The target was a bacterial ribbon-helix-helix domain-containing protein.

Target sequence: MEKRSVSLAGHRTSVALEPEFWQAIDEIAAERGVSLAGLIAEIDRSRDETNLASALRLMVLARYRPSPGTGD

Starting antibody Fv, numbered sequentially along each chain: VH: EVQLVQSGAEVKKPGESLKISCKGSGYTFTSYPIGWVRQMPGKGLEWMGIITPNSGFIRYSPSFQGQVTISADKSITTAYLQWSSLKASDTAMYYCARHQFIGDGRHFILWGQGTLVTVSS VL: DIVMTQTPLSSPVTLGQPASISCRSSQSLLSDSGTNFLSWLQQRPGQPPRLLIYEASNRFSGVPDRFSGSGAGTDFTLKISRVEAEDVGVYYCMQNLQYPYTFGGGTKVEIK

Predicted structure:
Amino acid sequence: MEKRSVSLAGHRTSVALEPEFWQAIDEIAAERGVSLAGLIAEIDRSRDETNLASALRLMVLARYRPSPGTGD
Amino acid sequence: EVQLVQSGAEVKKPGESLKISCKGSGYTFTSYPIGWVRQMPGKGLEWMGIITPNSGFIRYSPSFQGQVTISADKSITTAYLQWSSLKASDTAMYYCARHQFIGDGRHFILWGQGTLVTVSS
Amino acid sequence: DIVMTQTPLSSPVTLGQPASISCRSSQSLLSDSGTNFLSWLQQRPGQPPRLLIYEASNRFSGVPDRFSGSGAGTDFTLKISRVEAEDVGVYYCMQNLQYPYTFGGGTKVEIK
Repeated sequence: MEKRSVSLAGHRTSVALEPEFWQAIDEIAAERGVSLAGLIAEIDRSRDETNLASALRLMVLARYRPSPGTGD
Repeated sequence: EVQLVQSGAEVKKPGESLKISCKGSGYTFTSYPIGWVRQMPGKGLEWMGIITPNSGFIRYSPSFQGQVTISADKSITTAYLQWSSLKASDTAMYYCARHQFIGDGRHFILWGQGTLVTVSS
Repeated sequence: DIVMTQTPLSSPVTLGQPASISCRSSQSLLSDSGTNFLSWLQQRPGQPPRLLIYEASNRFSGVPDRFSGSGAGTDFTLKISRVEAEDVGVYYCMQNLQYPYTFGGGTKVEIK
């Protein structure tokens, strides 16, 4: 587990993810041309009751799944 | 031991092709984007573009789109910058730099030593 | 593209005296998250650039505390409280808010 602290809506928020997930998130942010905090804020706004770490893992999973039709 | 090692200096004539390299070592190459930066003699720094070696995604600065090719070979942990037909105005120092997240964004932390390219008749 | 303008172009200083470098961007570097995406880089003679300050005011690891960054939005300042011989070089501001990343024109710090 690797923790990173980022700014969300003016507050420092800590997120813990496995290093492999951070690697994928960093790639997505680089490809979109957005900051890490910007990408995480986008996911935070769009998630339902899923906690932020789980929402981020699901975003990463969707990048590697062909047409994921199953909800978790 | 984490480092980026660039290929040696080049002296070329206009119209020749060239491919320079940037080898990453001591870290997981596919975990970090690599950017290229030009510095013309006596001038400042110019961001040329970025590659994500795992996916192969590339973004060029508009000033360099169509002028150079950025690529990578992850099997040998190496990024490349290449020209199909060099111009005298391509004479410059070229740096590769590894991007890394710190704080809220991506920052140029690790730099190669530079490759001097001289293009003259 | 975000245009980055540095002043002065050259800053000759006496050893042990302060130096101050200004950087202005053509649009705000303040992100929606509240972070200013402005970095300061140092390029010593014959060396690649190195990161000094990130996100306007945070010193990167290993950077001496005589270097400080301040500012927000479009106006930023790098200060060196007591210039040492090893501080000779060219200093660049850089924005990493959006592609293409862009640099200021550089400020040469030299000992007079």

Nothing here was measured in an experiment; the structures and binding effects are all computed predictions.

After heavy-chain F101Y, the binder showed a predicted gain in affinity over the starting design. This CDR-H3 ring rested against target L36 both before and after gaining its hydroxyl. The only new contact lay elsewhere, a backbone hydrogen bond from heavy-chain S55 to target E27, so the contacts did not clearly explain the gain. The variant became the template, meaning the best design so far and the basis for the next mutation.

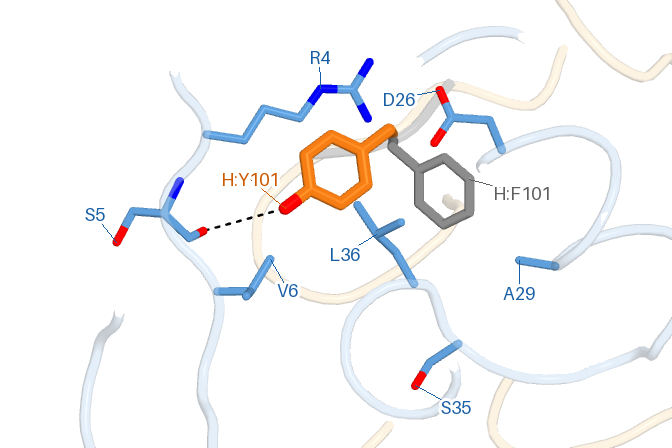
Heavy-chain F101Y near target D26, A29, S35 and L36, with the old side chain gray, the new one orange and the target's residues blue. Here and below, any dashes link polar atoms that lie close in one sampled model; only those that persist from model to model count as bonds in the text.

Heavy-chain S55Q diminished predicted binding relative to the template. In CDR-H2, the serine had hydrogen-bonded to target E31 and, through its backbone, to E27, both on a helix. Glutamine only grazed these and target R63 and Y64, and heavy-chain T52 lost its packing against E27, although heavy-chain T30 gained a backbone bond to target Q23. The longer side chain probably overshot a partner that serine reached easily.

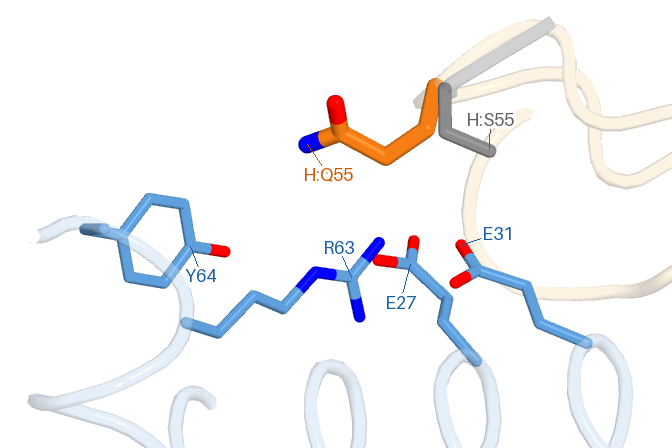
Heavy-chain S55Q with target E27, E31, R63 and Y64.

Computationally, the binder carrying heavy-chain S55T bound comparably to the template. Threonine kept the hydrogen bond to target E31 but lost the backbone bond to E27, and heavy-chain T30 and T52 changed just as they had with glutamine. That comparison suggested that a short hydroxyl side chain reaching E31 was the useful feature. The template kept serine.

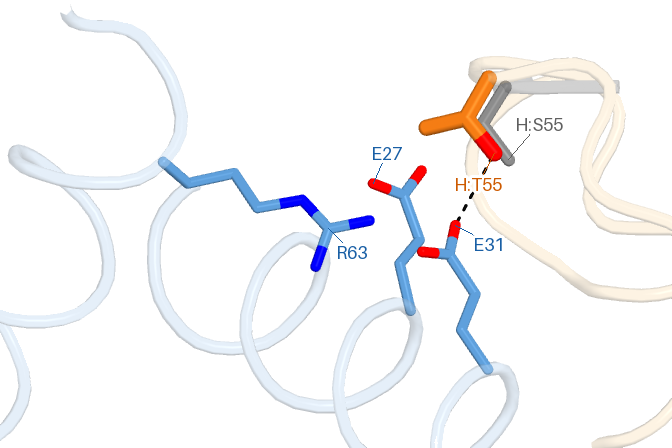
Heavy-chain S55T beside target E27, E31 and R63.

In the light-chain Y99T variant, the modelled hold on the target was much weaker. The CDR-L3 tyrosine had lain against target A30 and G33 and hydrogen-bonded to the A30 backbone. With threonine, the complex could not be modelled reliably. Its hydroxyl presumably sat on too short a side chain to reach the end of that helix, and tyrosine stayed.

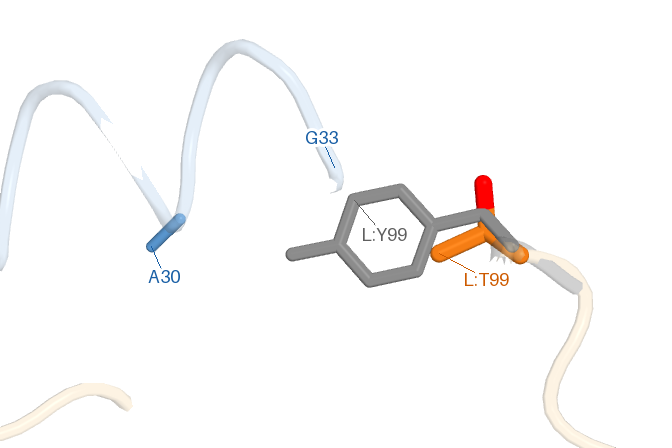
Light-chain Y99T laid onto the template's pose, with target A30 and G33.

Given light-chain S33T, the variant was expected to surpass the template in binding. Serine at this CDR-L1 position had touched target S7. Threonine kept that contact and also reached target A37, while heavy-chain T52 gained a hydrogen bond to target E31. The added methyl group plausibly filled a small gap beside the alanine. The mutation was carried forward.

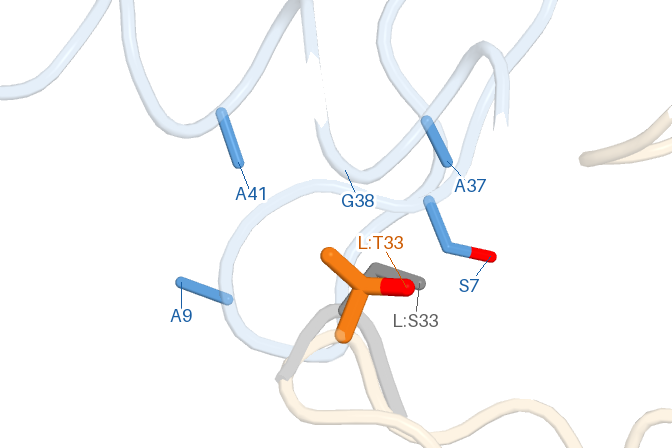
Light-chain S33T among target S7, A9, A37, G38 and A41.

After heavy-chain T52N, the binder showed a large loss in predicted affinity. This CDR-H2 threonine had packed against target E27 and hydrogen-bonded to E31, whereas the asparagine variant had no dependable binding arrangement. Asparagine is also polar, but it lacks the methyl group and places its hydrogen-bonding atoms farther out, which may have spoiled the fit. The template was unchanged.

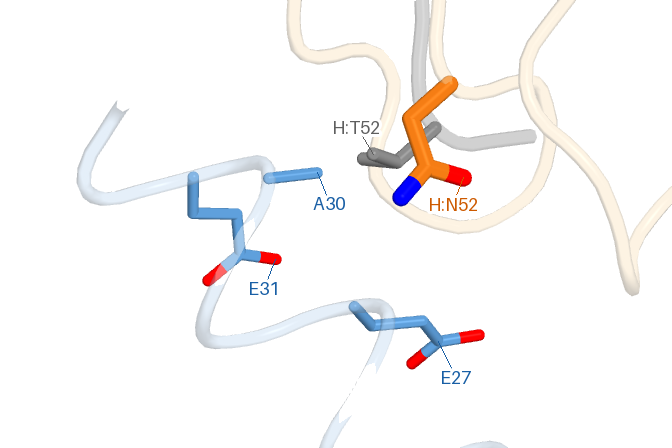
Heavy-chain T52N with target E27, A30 and E31.

Heavy-chain G105K sharply diminished computed binding and was dropped. The CDR-H3 glycine had only brushed target S35 and L36, yet with lysine the binder could not be placed with confidence. Glycine can matter without making many contacts, since it takes little room and permits backbone angles that other residues disfavor. Either property could have applied here.

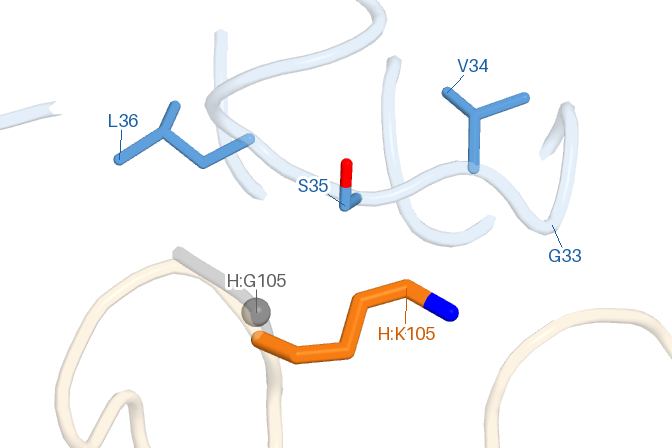
Heavy-chain G105K beside target G33, V34, S35 and L36.

Computationally, the binder carrying light-chain Y99R bound far less favorably than the template. No trustworthy pose emerged to replace the tyrosine's contacts with target A30 and G33. Arginine has the length that threonine lacked, so reach alone seemed insufficient. The site probably favored a flat ring holding a hydroxyl in a fixed direction, and tyrosine again stayed.

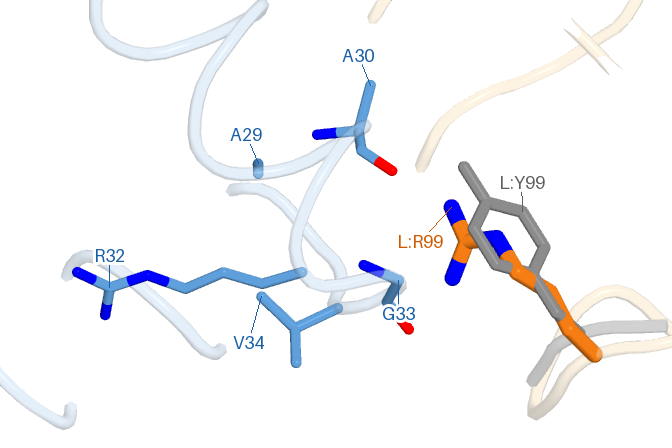
Light-chain Y99R laid onto the template's pose, near target A29, A30, R32, G33 and V34.

In the heavy-chain R106D variant, the predicted hold was far weaker. The CDR-H3 arginine had hydrogen-bonded to the backbone of target A29 and V34 and leaned on A30, while the aspartate variant's placement was uncertain. Backbone carbonyls at the end of a helix carry partial negative charge, so they may have repelled a carboxylate. Aspartate was not kept.

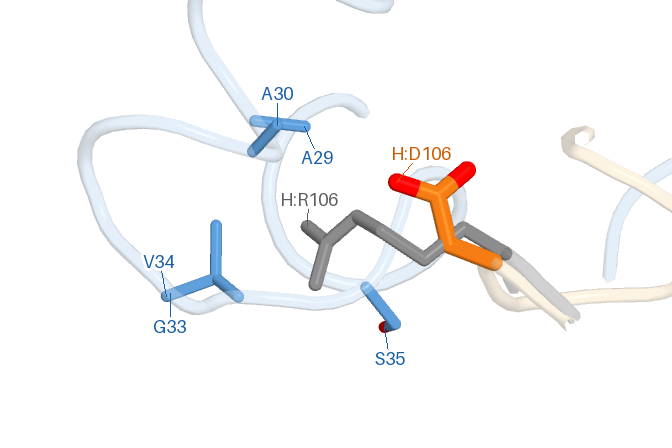
Heavy-chain R106D laid onto the template's pose, with target A29, A30, G33, V34 and S35.

Given heavy-chain D104L, the variant was expected to fall far short of the template. This CDR-H3 aspartate had formed a salt bridge with target R12 and hydrogen bonds to the side chain and backbone of target S7. It also packed against target S7 and A37 and bonded backbone to backbone with L36 and A37. Leucine has a similar branched shape but no charge or side-chain hydrogen bonding, which likely explained why no convincing complex was found. The template retained aspartate.

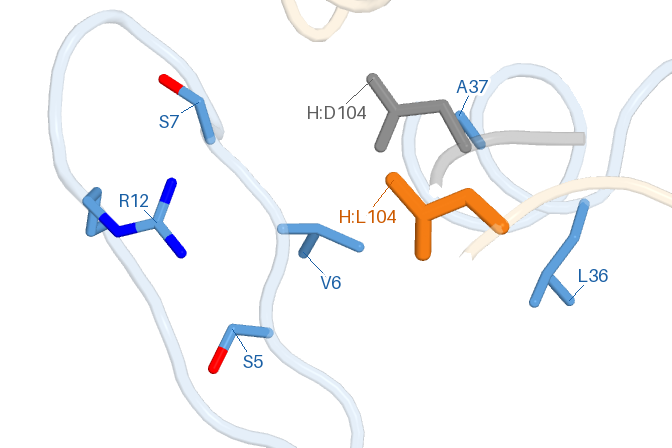
Heavy-chain D104L among target V6, S7, R12, L36 and A37.

After heavy-chain T52S, predicted affinity dropped steeply. Serine gave up the threonine's packing against target E27 and its hydrogen bond to E31, and merely skimmed target A30. Since the hydroxyl was still present, the methyl group appeared important, perhaps both for packing and for orienting that hydroxyl. Threonine stayed.

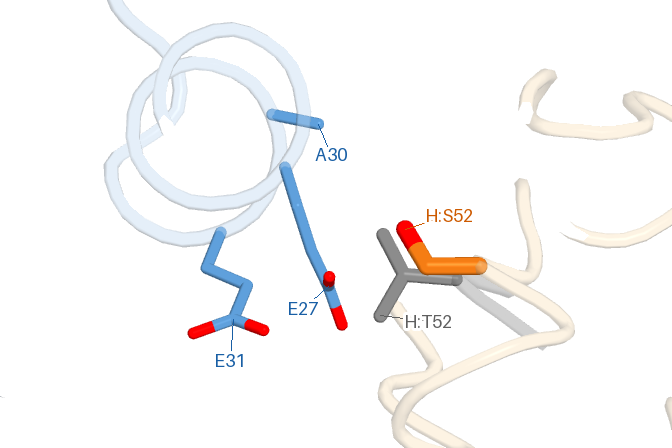
Heavy-chain T52S with target E27, A30 and E31.

Light-chain F37H greatly diminished modelled binding. The CDR-L1 phenylalanine had sat against target S35, which histidine hardly reached. Heavy-chain D104 also lost its packing against target S7 and its backbone bond to A37, although light-chain T33 gained a backbone bond to target G10. The larger, less polar ring may have helped seat CDR-H3 as well as touching the target, and it was retained.

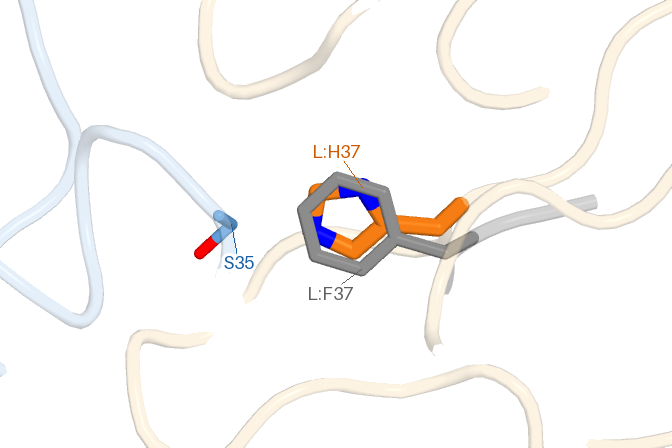
Light-chain F37H beside target S35.

Computationally, the binder carrying heavy-chain R106L bound more favorably than the template. Leucine lost the arginine's hydrogen bonds to the backbone of target A29 and V34 and made only glancing contact with A30. However, heavy-chain Y101 now packed against A29 and A30 and hydrogen-bonded to the A30 backbone. Leucine apparently let the tyrosine settle onto the helix end without introducing the negative charge that aspartate had. This variant became the template.

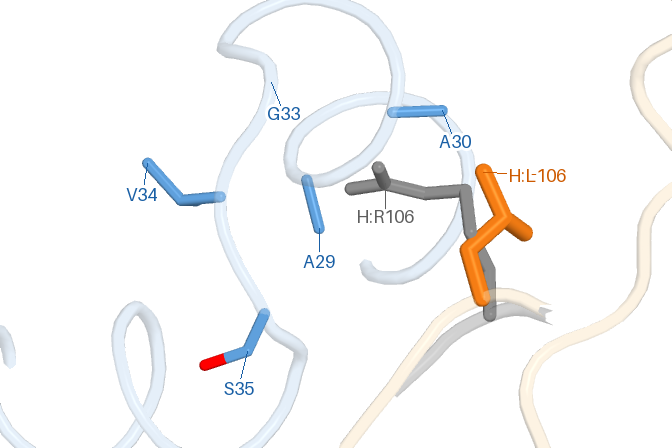
Heavy-chain R106L near target A29, A30, G33, V34 and S35.

In the heavy-chain F108L variant, the computed hold on the target was stronger. Neither residue at this CDR-H3 position touched the target consistently, but heavy-chain Y101 gained a hydrogen bond to the backbone of target A29. The effect was presumably indirect, with the smaller side chain adjusting how the loop sat. The mutation joined the template.

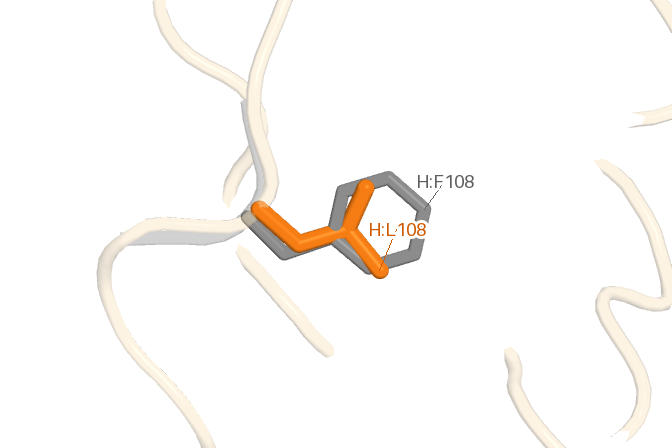
Heavy-chain F108L, with no target residue near enough to be drawn.

Given heavy-chain D104Y, the variant was expected to bind far more weakly than the template. Tyrosine still packed against target V6 and A37 and kept the backbone bond to L36, but the R12 salt bridge and the hydrogen bonds to S7 and A37 vanished. Elsewhere, heavy-chain T52 and L106 gained contacts while heavy-chain Y101 and light-chain T33 lost some. Together with the leucine result, this pointed to a need for the small carboxylate, which stayed.

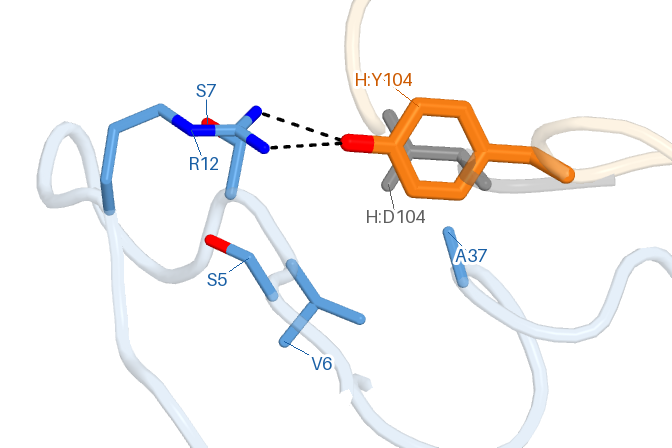
Heavy-chain D104Y with target S5, V6, S7, R12 and A37.

After heavy-chain T52K, the binder showed a large predicted loss in affinity. The template's threonine packed against target E27, and the lysine variant yielded no reliable pose. A positive charge might seem suited to target E27 and E31, but the results with asparagine, serine and lysine all suggested that threonine's compact, branched shape mattered more. The mutation was discarded.

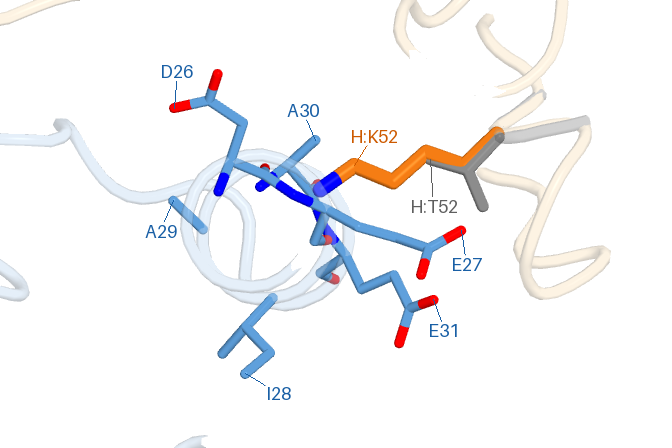
Heavy-chain T52K laid onto the template's pose, along target D26 to E31.

Heavy-chain G105Y strongly diminished predicted binding. Tyrosine packed against target S35, which glycine had only brushed, and heavy-chain T52 and S55 gained contacts with target E31 and E27, respectively. But heavy-chain Y101 lost its bond to the target A29 backbone and its packing against A30 and S35. As with lysine, a bulky side chain seemed to disturb the loop, so glycine remained.

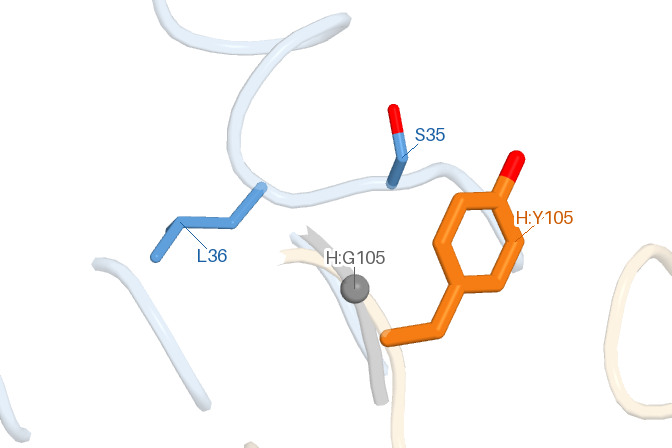
Heavy-chain G105Y beside target S35 and L36.

Computationally, the binder carrying heavy-chain L106I bound less favorably than the template. Isoleucine lost even the leucine's faint contact with target A30. Heavy-chain Y101 lost its packing there and its bonds to the backbone of target A29 and V34, although heavy-chain S55 gained a bond to target E27. Branching closer to the backbone may have nudged the tyrosine out of position. Leucine was kept.

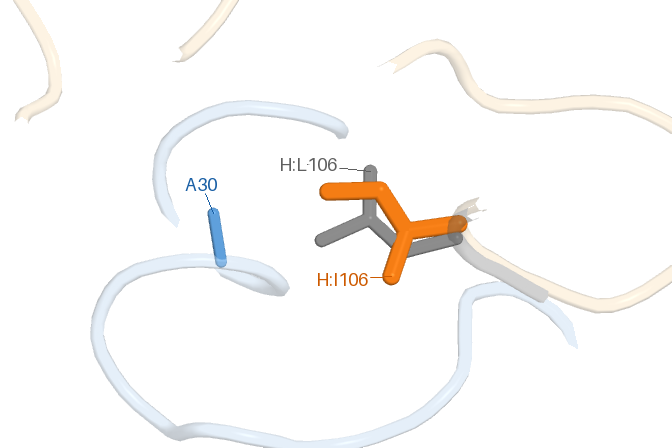
Heavy-chain L106I with target A30.

The best design overall carried heavy-chain F101Y+R106L+F108L and light-chain S33T. It was predicted to bind far better than the starting design, with a confidently modelled interface.

Its sequence: VH: EVQLVQSGAEVKKPGESLKISCKGSGYTFTSYPIGWVRQMPGKGLEWMGIITPNSGFIRYSPSFQGQVTISADKSITTAYLQWSSLKASDTAMYYCARHQYIGDGLHLILWGQGTLVTVSS VL: DIVMTQTPLSSPVTLGQPASISCRSSQSLLSDTGTNFLSWLQQRPGQPPRLLIYEASNRFSGVPDRFSGSGAGTDFTLKISRVEAEDVGVYYCMQNLQYPYTFGGGTKVEIK

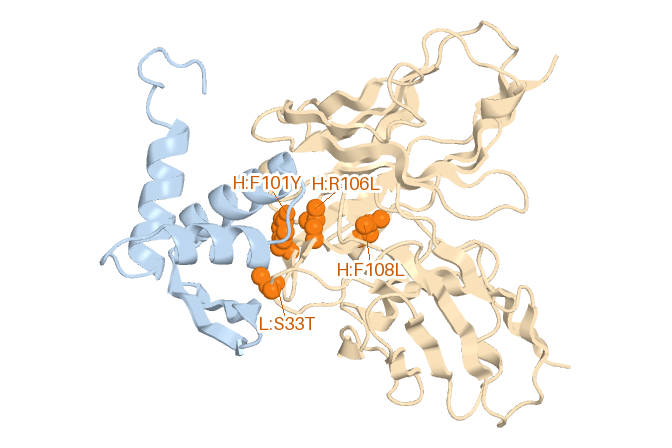
The whole final complex, with the target pale blue, the binder pale orange and the side chains that differ from the start as orange spheres.

Taken together, the predictions favored an interface centered on CDR-H3. Heavy-chain 104 called for aspartate to engage target S7 and R12. Tyrosine at heavy-chain 101 covered target D26, A29, A30, S35 and L36 while hydrogen-bonding to the backbone around the helix end. It made its fullest contacts with glycine at heavy-chain 105 and leucines at 106 and 108, although those residues hardly touched the target.

Around that center, the models preferred threonine at heavy-chain 52 and serine or threonine at 55, facing target E27 and E31 alongside heavy-chain N54 and F57, which were never varied. They also favored light-chain T33 against target A37, light-chain F37 against target S35, and light-chain Y99 against target A30 and G33. They argued against replacing those light-chain rings or heavy-chain T52 and D104, lengthening heavy-chain 55, adding bulk at heavy-chain 105, or putting aspartate or isoleucine at heavy-chain 106.